# Recognition of an Arenicella UPF0102 protein by a minibinder

Target, UPF0102 protein DFR28_103282 from Arenicella: MIQIGTRAKGNRAEDLATNYLVKKRLVVVTRNYYCRVGEIDIVMRDKDYLVFVEVRHRKRGDYGGALESIDYFKQTKLRRAAEHYLVTTKTSDCPCRFDILCVNGNLSNPSFEWISNAF

Starting minibinder, 71 residues: MSKEEILRKIARKIANAENDEIEKLEVEKEENLEYDGESYSLIDFRVRINGKDQTRFITKRYYKKLEKEFQ

Structure prediction before any mutation:
């Protein structure tokens, strides 16, 4: 019980990322969407956009390299998972995008970097 | 209107930038998926507006709908 809103596995960085984006007026559609071809950390709406969010936690607060280099293999899996989501939920007639939200530092006092339209 | 003009109108709409000049536009089709007898593919619109690069994608179905709207 009691794990419905915060995941049984204690994904604290994802919770913090979700809260951050909700304060930026995005609306949660679903979290931890899994399929055979990949997974999506958070699916959100930003007005008319459907936004697929990848959460990255950088424990040491080192920002530069992770944001400049997005693994092509990971991008491919995210795109496949988004395709699967759109098909299985029969979602159409909206523009979509991928965002990255970096949660940096100690989770008790994190900083956030939001990269919209990451790829 | 020409195909290029239609694509530019679609790009402006999905980038929420209908009053902006598109400095660069690339349109790419991705892979197809089939579920329940329907074929799905994503169409990427890579645009440069006001010096900023953005990528948006839509389904083929939505693309066809917008294409008809602007013809």
């Amino acid at each position: 019980m009691i794990q419905i809103g915060t995941r049984a596995k204690g994904n604290r960085a994802e919770d913090l990322a979700t809260n951050y984006l909700v304060k930026k007026r995005l609306v949660v559609v679903t979290r931890n969407y899994y399929c055979r071809v990949g997974e999506i950390d958070i699916v959100m709406r930003d007005k008319d956009y459907l936004v697929f969010v990848e959460v990255r936690h950088r424990k040491r607060g080192d920002y530069g390299g992770a944001l400049e280099s997005i693994d092509y293999f990971k991008q491919t899996k995210l795109r496949r998972a988004a395709e699967h989501y759109l098909v299985t939920t029969k979602t159409s007639d909206c523009p979509c995008r991928f965002d990255i939200l970096c949660v940096n530092g100690n989770l008790s006092n994190p900083s956030f970097e939001w990269i919209s339209n990451a790829f | 209107m020409s195909k290029e003009e239609i694509l530019r109108k679609i790009a402006r709409k999905i980038a929420n930038a209908e009053n902006d000049e598109i400095e660069k536009l690339e349109v790419e089709k991705e892979e197809n998926l089939e579920y329940d007898g329907e074929s799905y593919s994503l169409i990427d619109f890579r645009v440069r507006i006001n010096g900023k690069d953005q990528t948006r994608f839509i389904t083929k179905r939505y693309y066809k709908k917008l294409e008809k709207e602007f013809q």

The site on the target comprised a helical face from Arg79 to Val87, a loop from Lys90 to Pro95, strand residues Tyr49 and Cys96 to Phe98, and loop residues Asn117 and Phe119. The binder's third strand lay against target Cys96, its second strand faced the target helix, and its second helix met the loop around target Asp93.

All structures and changes in binding were computed, not measured. Each candidate was made from the working design, the best one so far. Below, residues belong to the binder unless assigned to the target.

1. Tyr62Trp enlarged a second-helix ring that rested on target Asp93 and Cys94. With this mutation, predicted binding got worse, and the starting design was kept. The candidate could not be placed reliably, so a poor fit of the larger indole against the loop remained a conjecture.

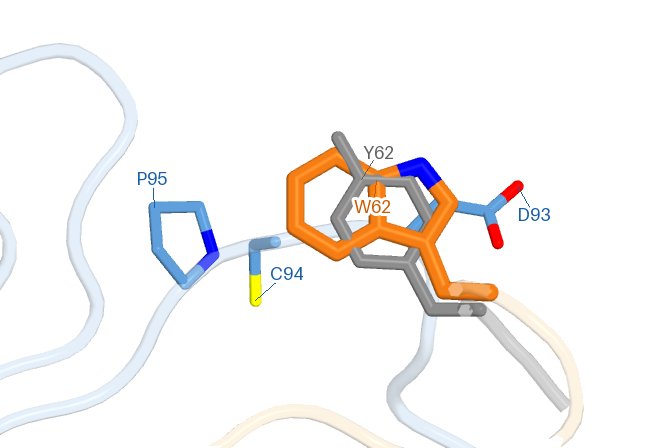
Tyr62Trp is shown near target Asp93, Cys94 and Pro95, with the old side chain gray, the new one orange and the target residues blue. In every panel, a dashed line is a polar contact in that particular model; the text follows the consensus of the predictions, so the two can differ.

2. Arg56Gln shortened a third-strand side chain that lay against target Tyr49 and hydrogen-bonded to it and to target Asn117. The mutation left a far weaker predicted binder and was dropped. No dependable pose emerged; glutamine may have lacked the reach and broad guanidinium surface to engage both partners.

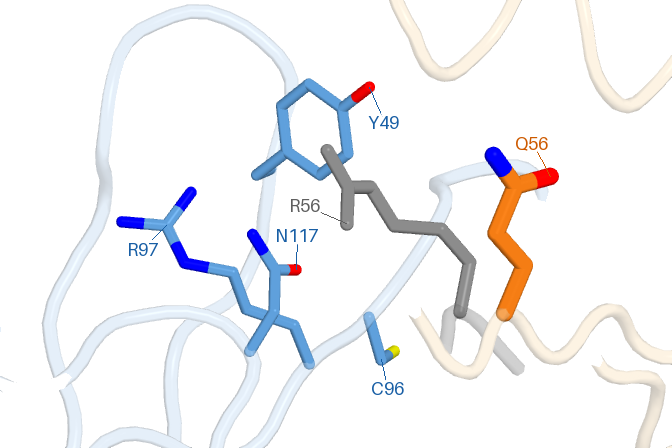
Arg56Gln is overlaid on the earlier pose beside target Tyr49, Arg97 and Asn117.

3. Tyr40Val and Tyr62Arg replaced a loop ring touching target Val87 and the helix ring on target Asp93 and Cys94. According to the prediction, this candidate bound far worse than the working design. Its placement was uncertain. Lost aromatic packing was a plausible cause, at either position or both.

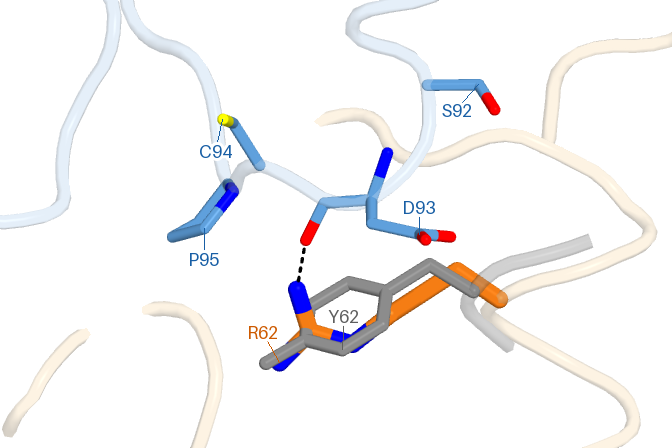
Tyr62Arg is shown beside target Ser92 to Pro95.

4. Leu7Glu and Ala15Phe altered the first helix, where Leu7 had no lasting target contact and Ala15 grazed target Tyr49. Predicted binding was sharply up, and both entered the working design. Glu7 also had no steady partner, while the Phe15 backbone hydrogen-bonded to target Tyr49 in place of Asn16. Ser41 and Thr55 gained backbone hydrogen bonds to target Glu83 and Asn117, respectively. Better overall seating may explain the gain, which could not be assigned to either mutation alone.

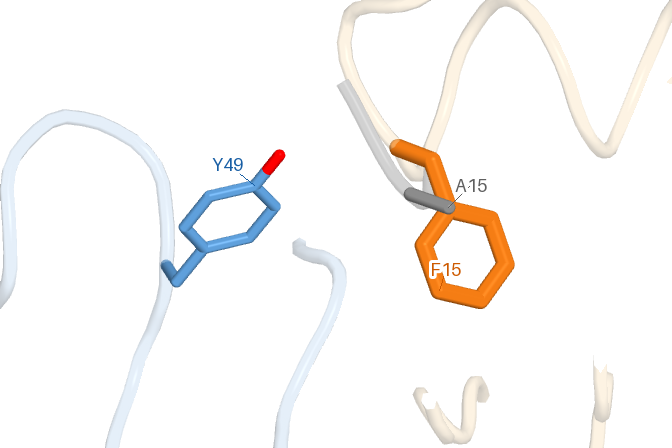
Ala15Phe is shown beside target Tyr49.

5. Ile58Phe put a ring where a branched third-strand side chain met target Pro95. Modelled binding got much worse, and isoleucine stayed. Phenylalanine still touched the proline, but Ile14 lost contact with it and Phe15 lost its bond to target Tyr49, suggesting that the bulk displaced the first helix.

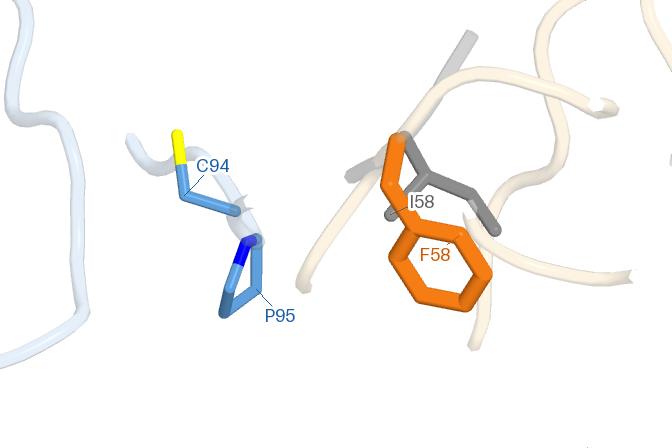
Ile58Phe is shown beside target Cys94 and Pro95.

6. Phe57Tyr added a hydroxyl to a third-strand residue nestled against target Phe52, Ala82 and Cys96 to Phe98. It yielded a stronger predicted binder and was carried forward. Tyr57 retained the backbone pairing with target Cys96, lay against target Arg79, Phe98 and Phe119, and hydrogen-bonded to the backbone of that last residue. The new bond probably helped outweigh losses that included the salt bridge from Asp44 to target Arg79.

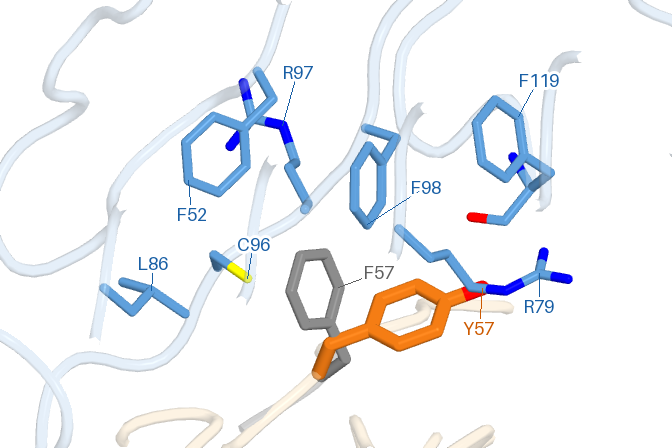
Phe57Tyr is shown among target Phe52, Arg79, Cys96, Phe98 and Phe119.

7. Arg56Tyr and Tyr62Trp came together. Arg56 had touched target Tyr49 and bonded to target Asn117, close to the like charge of target Arg97; Tyr62 had met target Asp93 and Pro95. The candidate was predicted to bind about as well as the working design, which was retained. Tyr56 contacted all three of the arginine's neighbours, Trp62 covered target Ser92 to Pro95, and Tyr40 moved onto target Leu86, Val87 and Lys90. Relief of charge repulsion may have offset a cost of tryptophan.

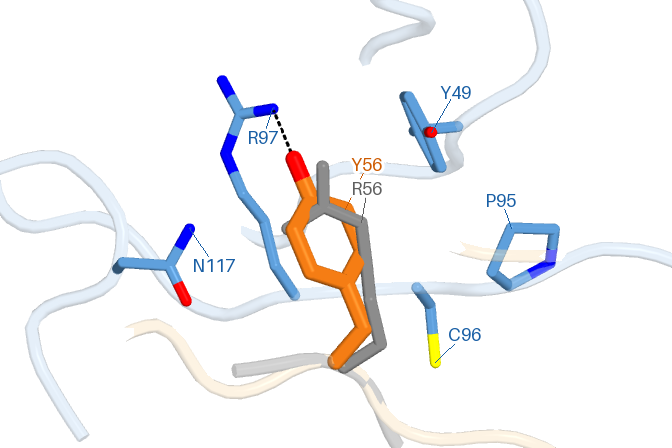
Arg56Tyr is shown beside target Tyr49, Arg97 and Asn117.

8. Thr59Val and Tyr62Arg changed two residues facing the target loop. Thr59, in the third strand, had touched target Leu86 and hydrogen-bonded to the backbone of target Ser92; Tyr62 had rested on target Asp93 and Pro95. Predicted binding was steeply down, and neither was kept. No reliable structure was obtained, though losing the threonine hydroxyl or the tyrosine ring could have loosened the hold on the loop.

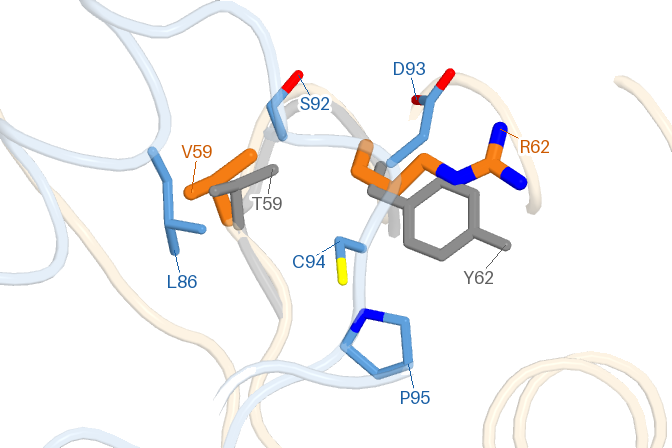
Thr59Val and Tyr62Arg are shown with target Leu86 and Ser92 to Pro95.

9. Leu33Met, at a loop position brushing target Thr76 and Arg80, accompanied Tyr62Trp, at the ring on target Asp93 and Pro95. For this pair, computed binding got worse, and both were discarded. Met33 settled against target Arg80, and Trp62 added target Cys94 to its partners. These extra contacts did not explain the decline.

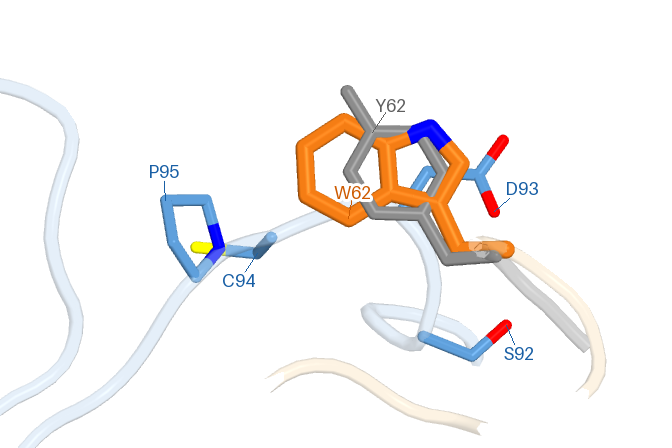
Tyr62Trp is shown against target Ser92 to Pro95.

10. Phe15Val and Glu34Asp shortened two side chains. The Phe15 backbone had bonded to target Tyr49, and loop residue Glu34 had only skimmed target Arg80. The pair gave a stronger predicted binder, which became the working design. Val15 just reached target Tyr49, and Asp34 had no persistent contact. Tyr35 and Tyr40 left target Val37, with Tyr40 gaining target Leu86 and Val87. The benefit may have come indirectly from this hydrophobic packing, although neither mutation was tested alone.

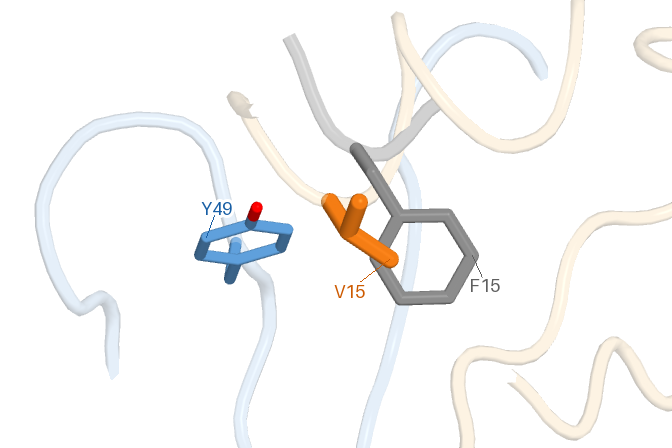
Phe15Val is shown beside target Tyr49.

11. Val15Phe and Tyr62Trp enlarged residues that had, respectively, grazed target Tyr49 and covered target Ser92 to Cys94. According to the prediction, the candidate bound worse than the working design. Phe15 regained its backbone bond and Trp62 shifted toward target Pro95. Glu30, however, lost its salt bridge to target Arg79, and Tyr40 left target Leu86, which perhaps cost more than was gained.

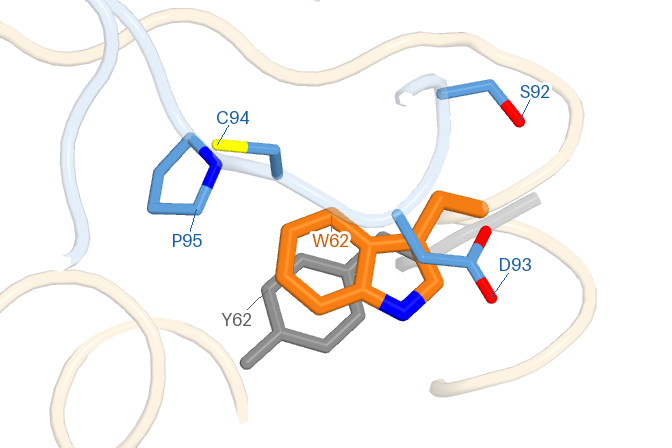
Tyr62Trp is shown alongside target Ser92 to Pro95.

12. Val15Phe was paired with Arg46Lys in the second strand. Val15 had lightly touched target Tyr49, and Arg46 had no regular target partner. Predicted binding was down, so the working design stood. Neither new residue made substantial contact, but Glu30 again parted from target Arg79 and Tyr40 from target Leu86. The recurrence suggested that a ring at position 15 influenced distant contacts.

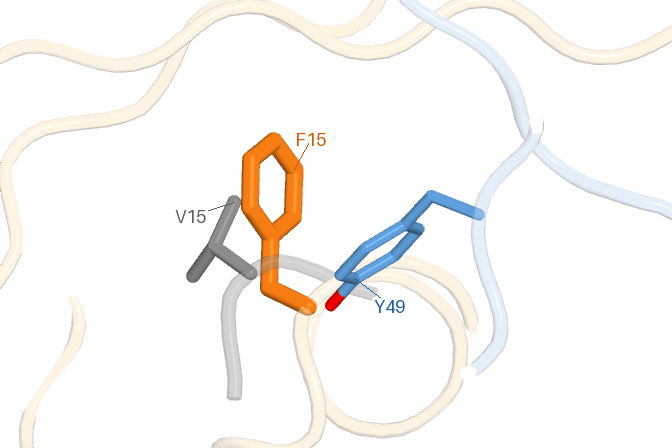
Val15Phe is shown beside target Tyr49.

13. Gln54Lys introduced a positive charge where the third strand leaned on target Asn117. Modelled binding got worse, and glutamine was retained. Lysine scarcely reached the asparagine, the pose shifted, and Tyr40 lost target Leu86 and Lys90. A neutral amide apparently suited this polar neighbour better.

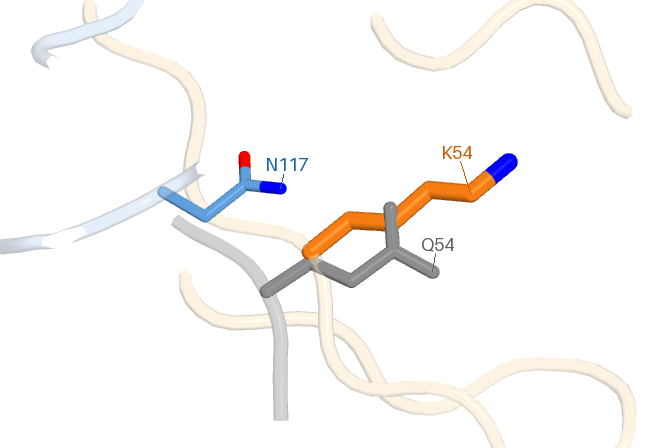
Gln54Lys is shown beside target Asn117.

14. Val15Met and Tyr62Lys replaced the valine grazing target Tyr49 and the ring spanning target Ser92 to Cys94. They left a much weaker predicted binder and were dropped. Met15 formed a backbone bond to target Tyr49, but Lys62 touched only target Asp93, and Tyr40 lost target Leu86 and Lys90. A complementary charge seemed a poor substitute for the ring, though methionine may have contributed.

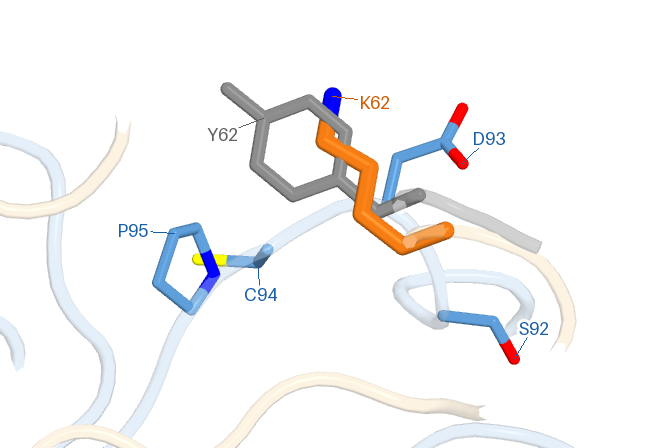
Tyr62Lys is shown beside target Ser92 to Pro95.

15. Gln54Lys and Tyr62Trp changed the residues lying on target Asn117 and on target Ser92 to Cys94. The candidate was predicted to bind far worse than the working design. Lys54 made only marginal contact, Trp62 traded target Ser92 for target Pro95, and Glu30 lost its salt bridge to target Arg79. Each mutation had been unfavorable alone, so their costs probably combined.

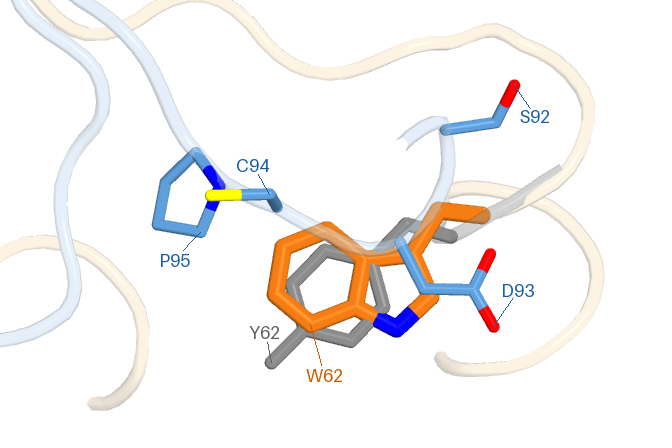
Tyr62Trp is shown near target Ser92 to Pro95.

16. Arg61Leu removed a charge from a second-helix residue touching target Ser92. Predicted binding was essentially flat, and arginine stayed. Leucine made the same contact, which suggested that the charge mattered little there.

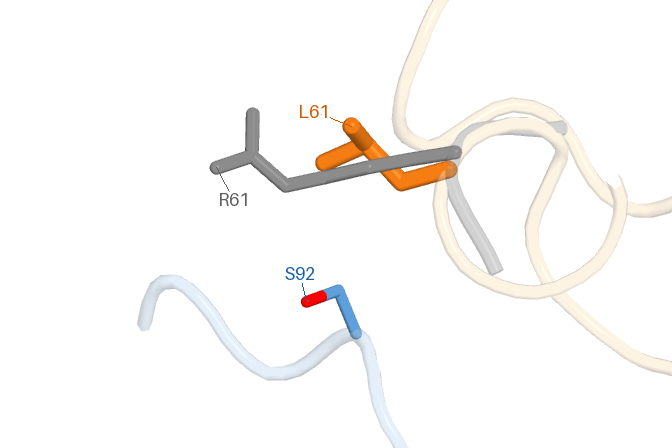
Arg61Leu is shown beside target Ser92.

17. Tyr40Glu and Leu42Ile altered the surface facing the target helix. Tyr40 had covered target Leu86, Val87 and Lys90 to Ser92. Leu42, in the second strand, had contacted target Arg79, Glu83, Leu86 and Phe98, with backbone hydrogen bonds to the first two. Computed binding got much worse, and both mutations were rejected. Glu40 merely brushed target Glu83 and Val87, while Ile42 lost target Leu86, Phe98 and the bond to target Glu83. An acid near another acid, and altered branching, could each have disrupted this largely hydrophobic patch.

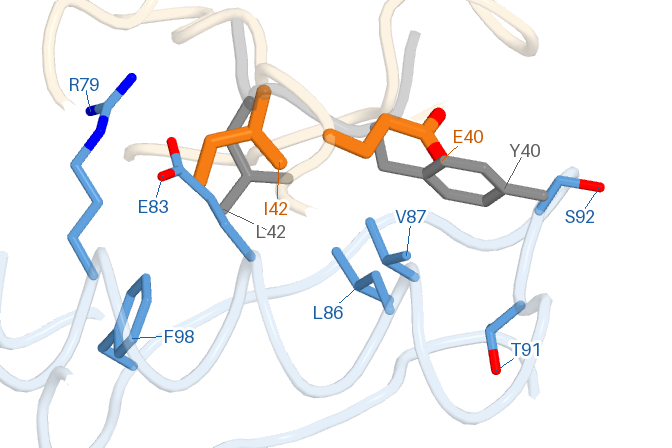
Tyr40Glu and Leu42Ile are shown with target Arg79, Glu83, Leu86, Val87 and Phe98.

18. Gln54Leu replaced the amide against target Asn117 with a hydrocarbon. It left a far weaker predicted binder and was not kept. There was no trustworthy pose to interpret, but, as with lysine, the result suggested a preference for glutamine's shape and neutral polarity.

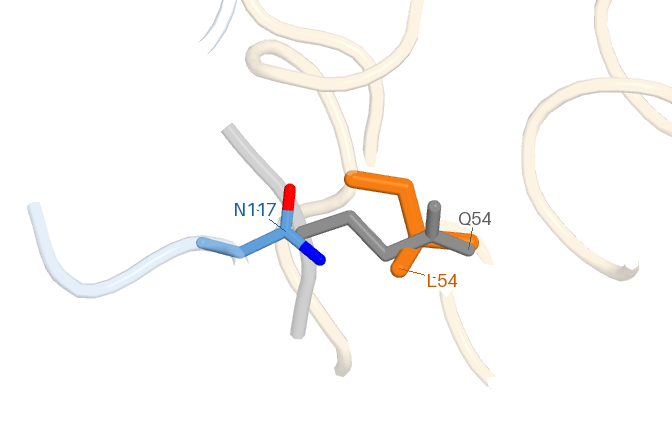
Gln54Leu is overlaid on the earlier pose beside target Asn117.

19. Tyr57Ile and Ile58Val trimmed adjacent third-strand residues, the first touching target Cys96, Phe98 and Phe119, the second target Pro95. According to the prediction, this candidate bound far worse than the working design. Val58 still met the proline, and Ile57 kept its backbone pairing with target Cys96 but lost both packing and hydrogen bonding to target Phe119. That loss was a likely cause, although the two mutations were not separated.

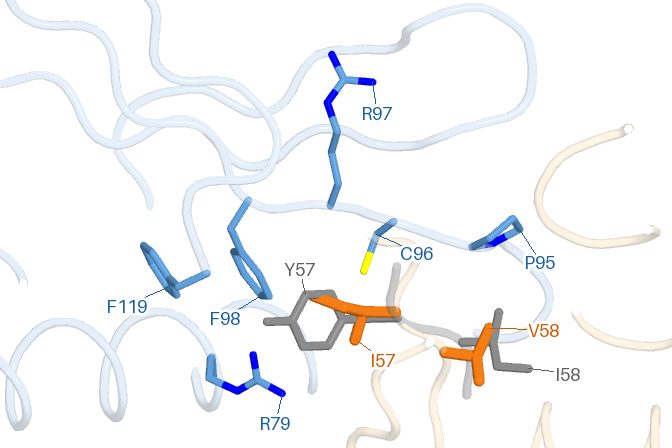
Tyr57Ile and Ile58Val are shown with target Pro95, Cys96, Phe98 and Phe119.

The best design overall was candidate 10, which differed from the start by Leu7Glu, Ala15Val, Glu34Asp and Phe57Tyr. It was predicted to bind far better than the starting design, with a confidently modelled interface.

Final sequence: MSKEEIERKIARKIVNAENDEIEKLEVEKEENLDYDGESYSLIDFRVRINGKDQTRYITKRYYKKLEKEFQ

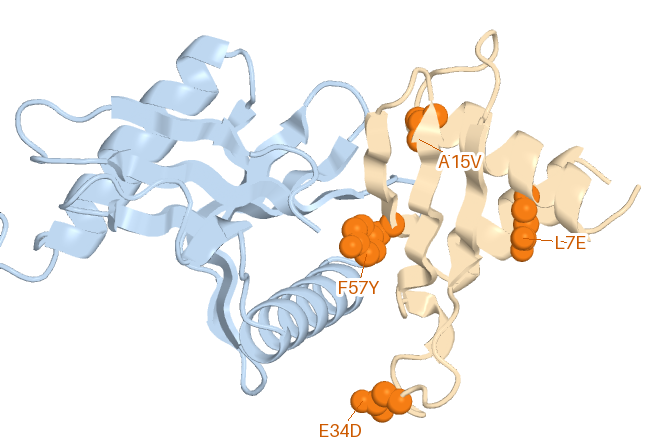
The final complex is shown with the target pale blue, the binder pale orange and the side chains that differ from the start as orange spheres.

The predictions favored a binder anchored by its third strand. Tyrosine at position 57 paired with the backbone of target Cys96 and reached that of target Phe119, and it was the only gain isolated to one mutation. Around it, the preferred residues were isoleucine at 58 against target Pro95, glutamine at 54 against target Asn117, and arginine, or possibly tyrosine, at 56 across target Tyr49 and Asn117.

On the target helix, the favored arrangement placed Tyr40 and Leu42 over target Leu86, with the acids Glu30 and Asp44 pairing with target Arg79. On the target loop, it used the Thr59 hydroxyl, the Tyr62 ring and a salt bridge from Lys65 to target Asp93. Position 61 tolerated leucine, and the small valine appeared preferable at 15, though only paired mutations supported this.

The predictions argued against phenylalanine at 58, glutamine at 56, lysine or leucine at 54 and, in most settings, tryptophan at 62. With less certainty, because the mutations came in pairs, they also disfavored a positive charge at 62 and the loss of the ring at 40 or 57.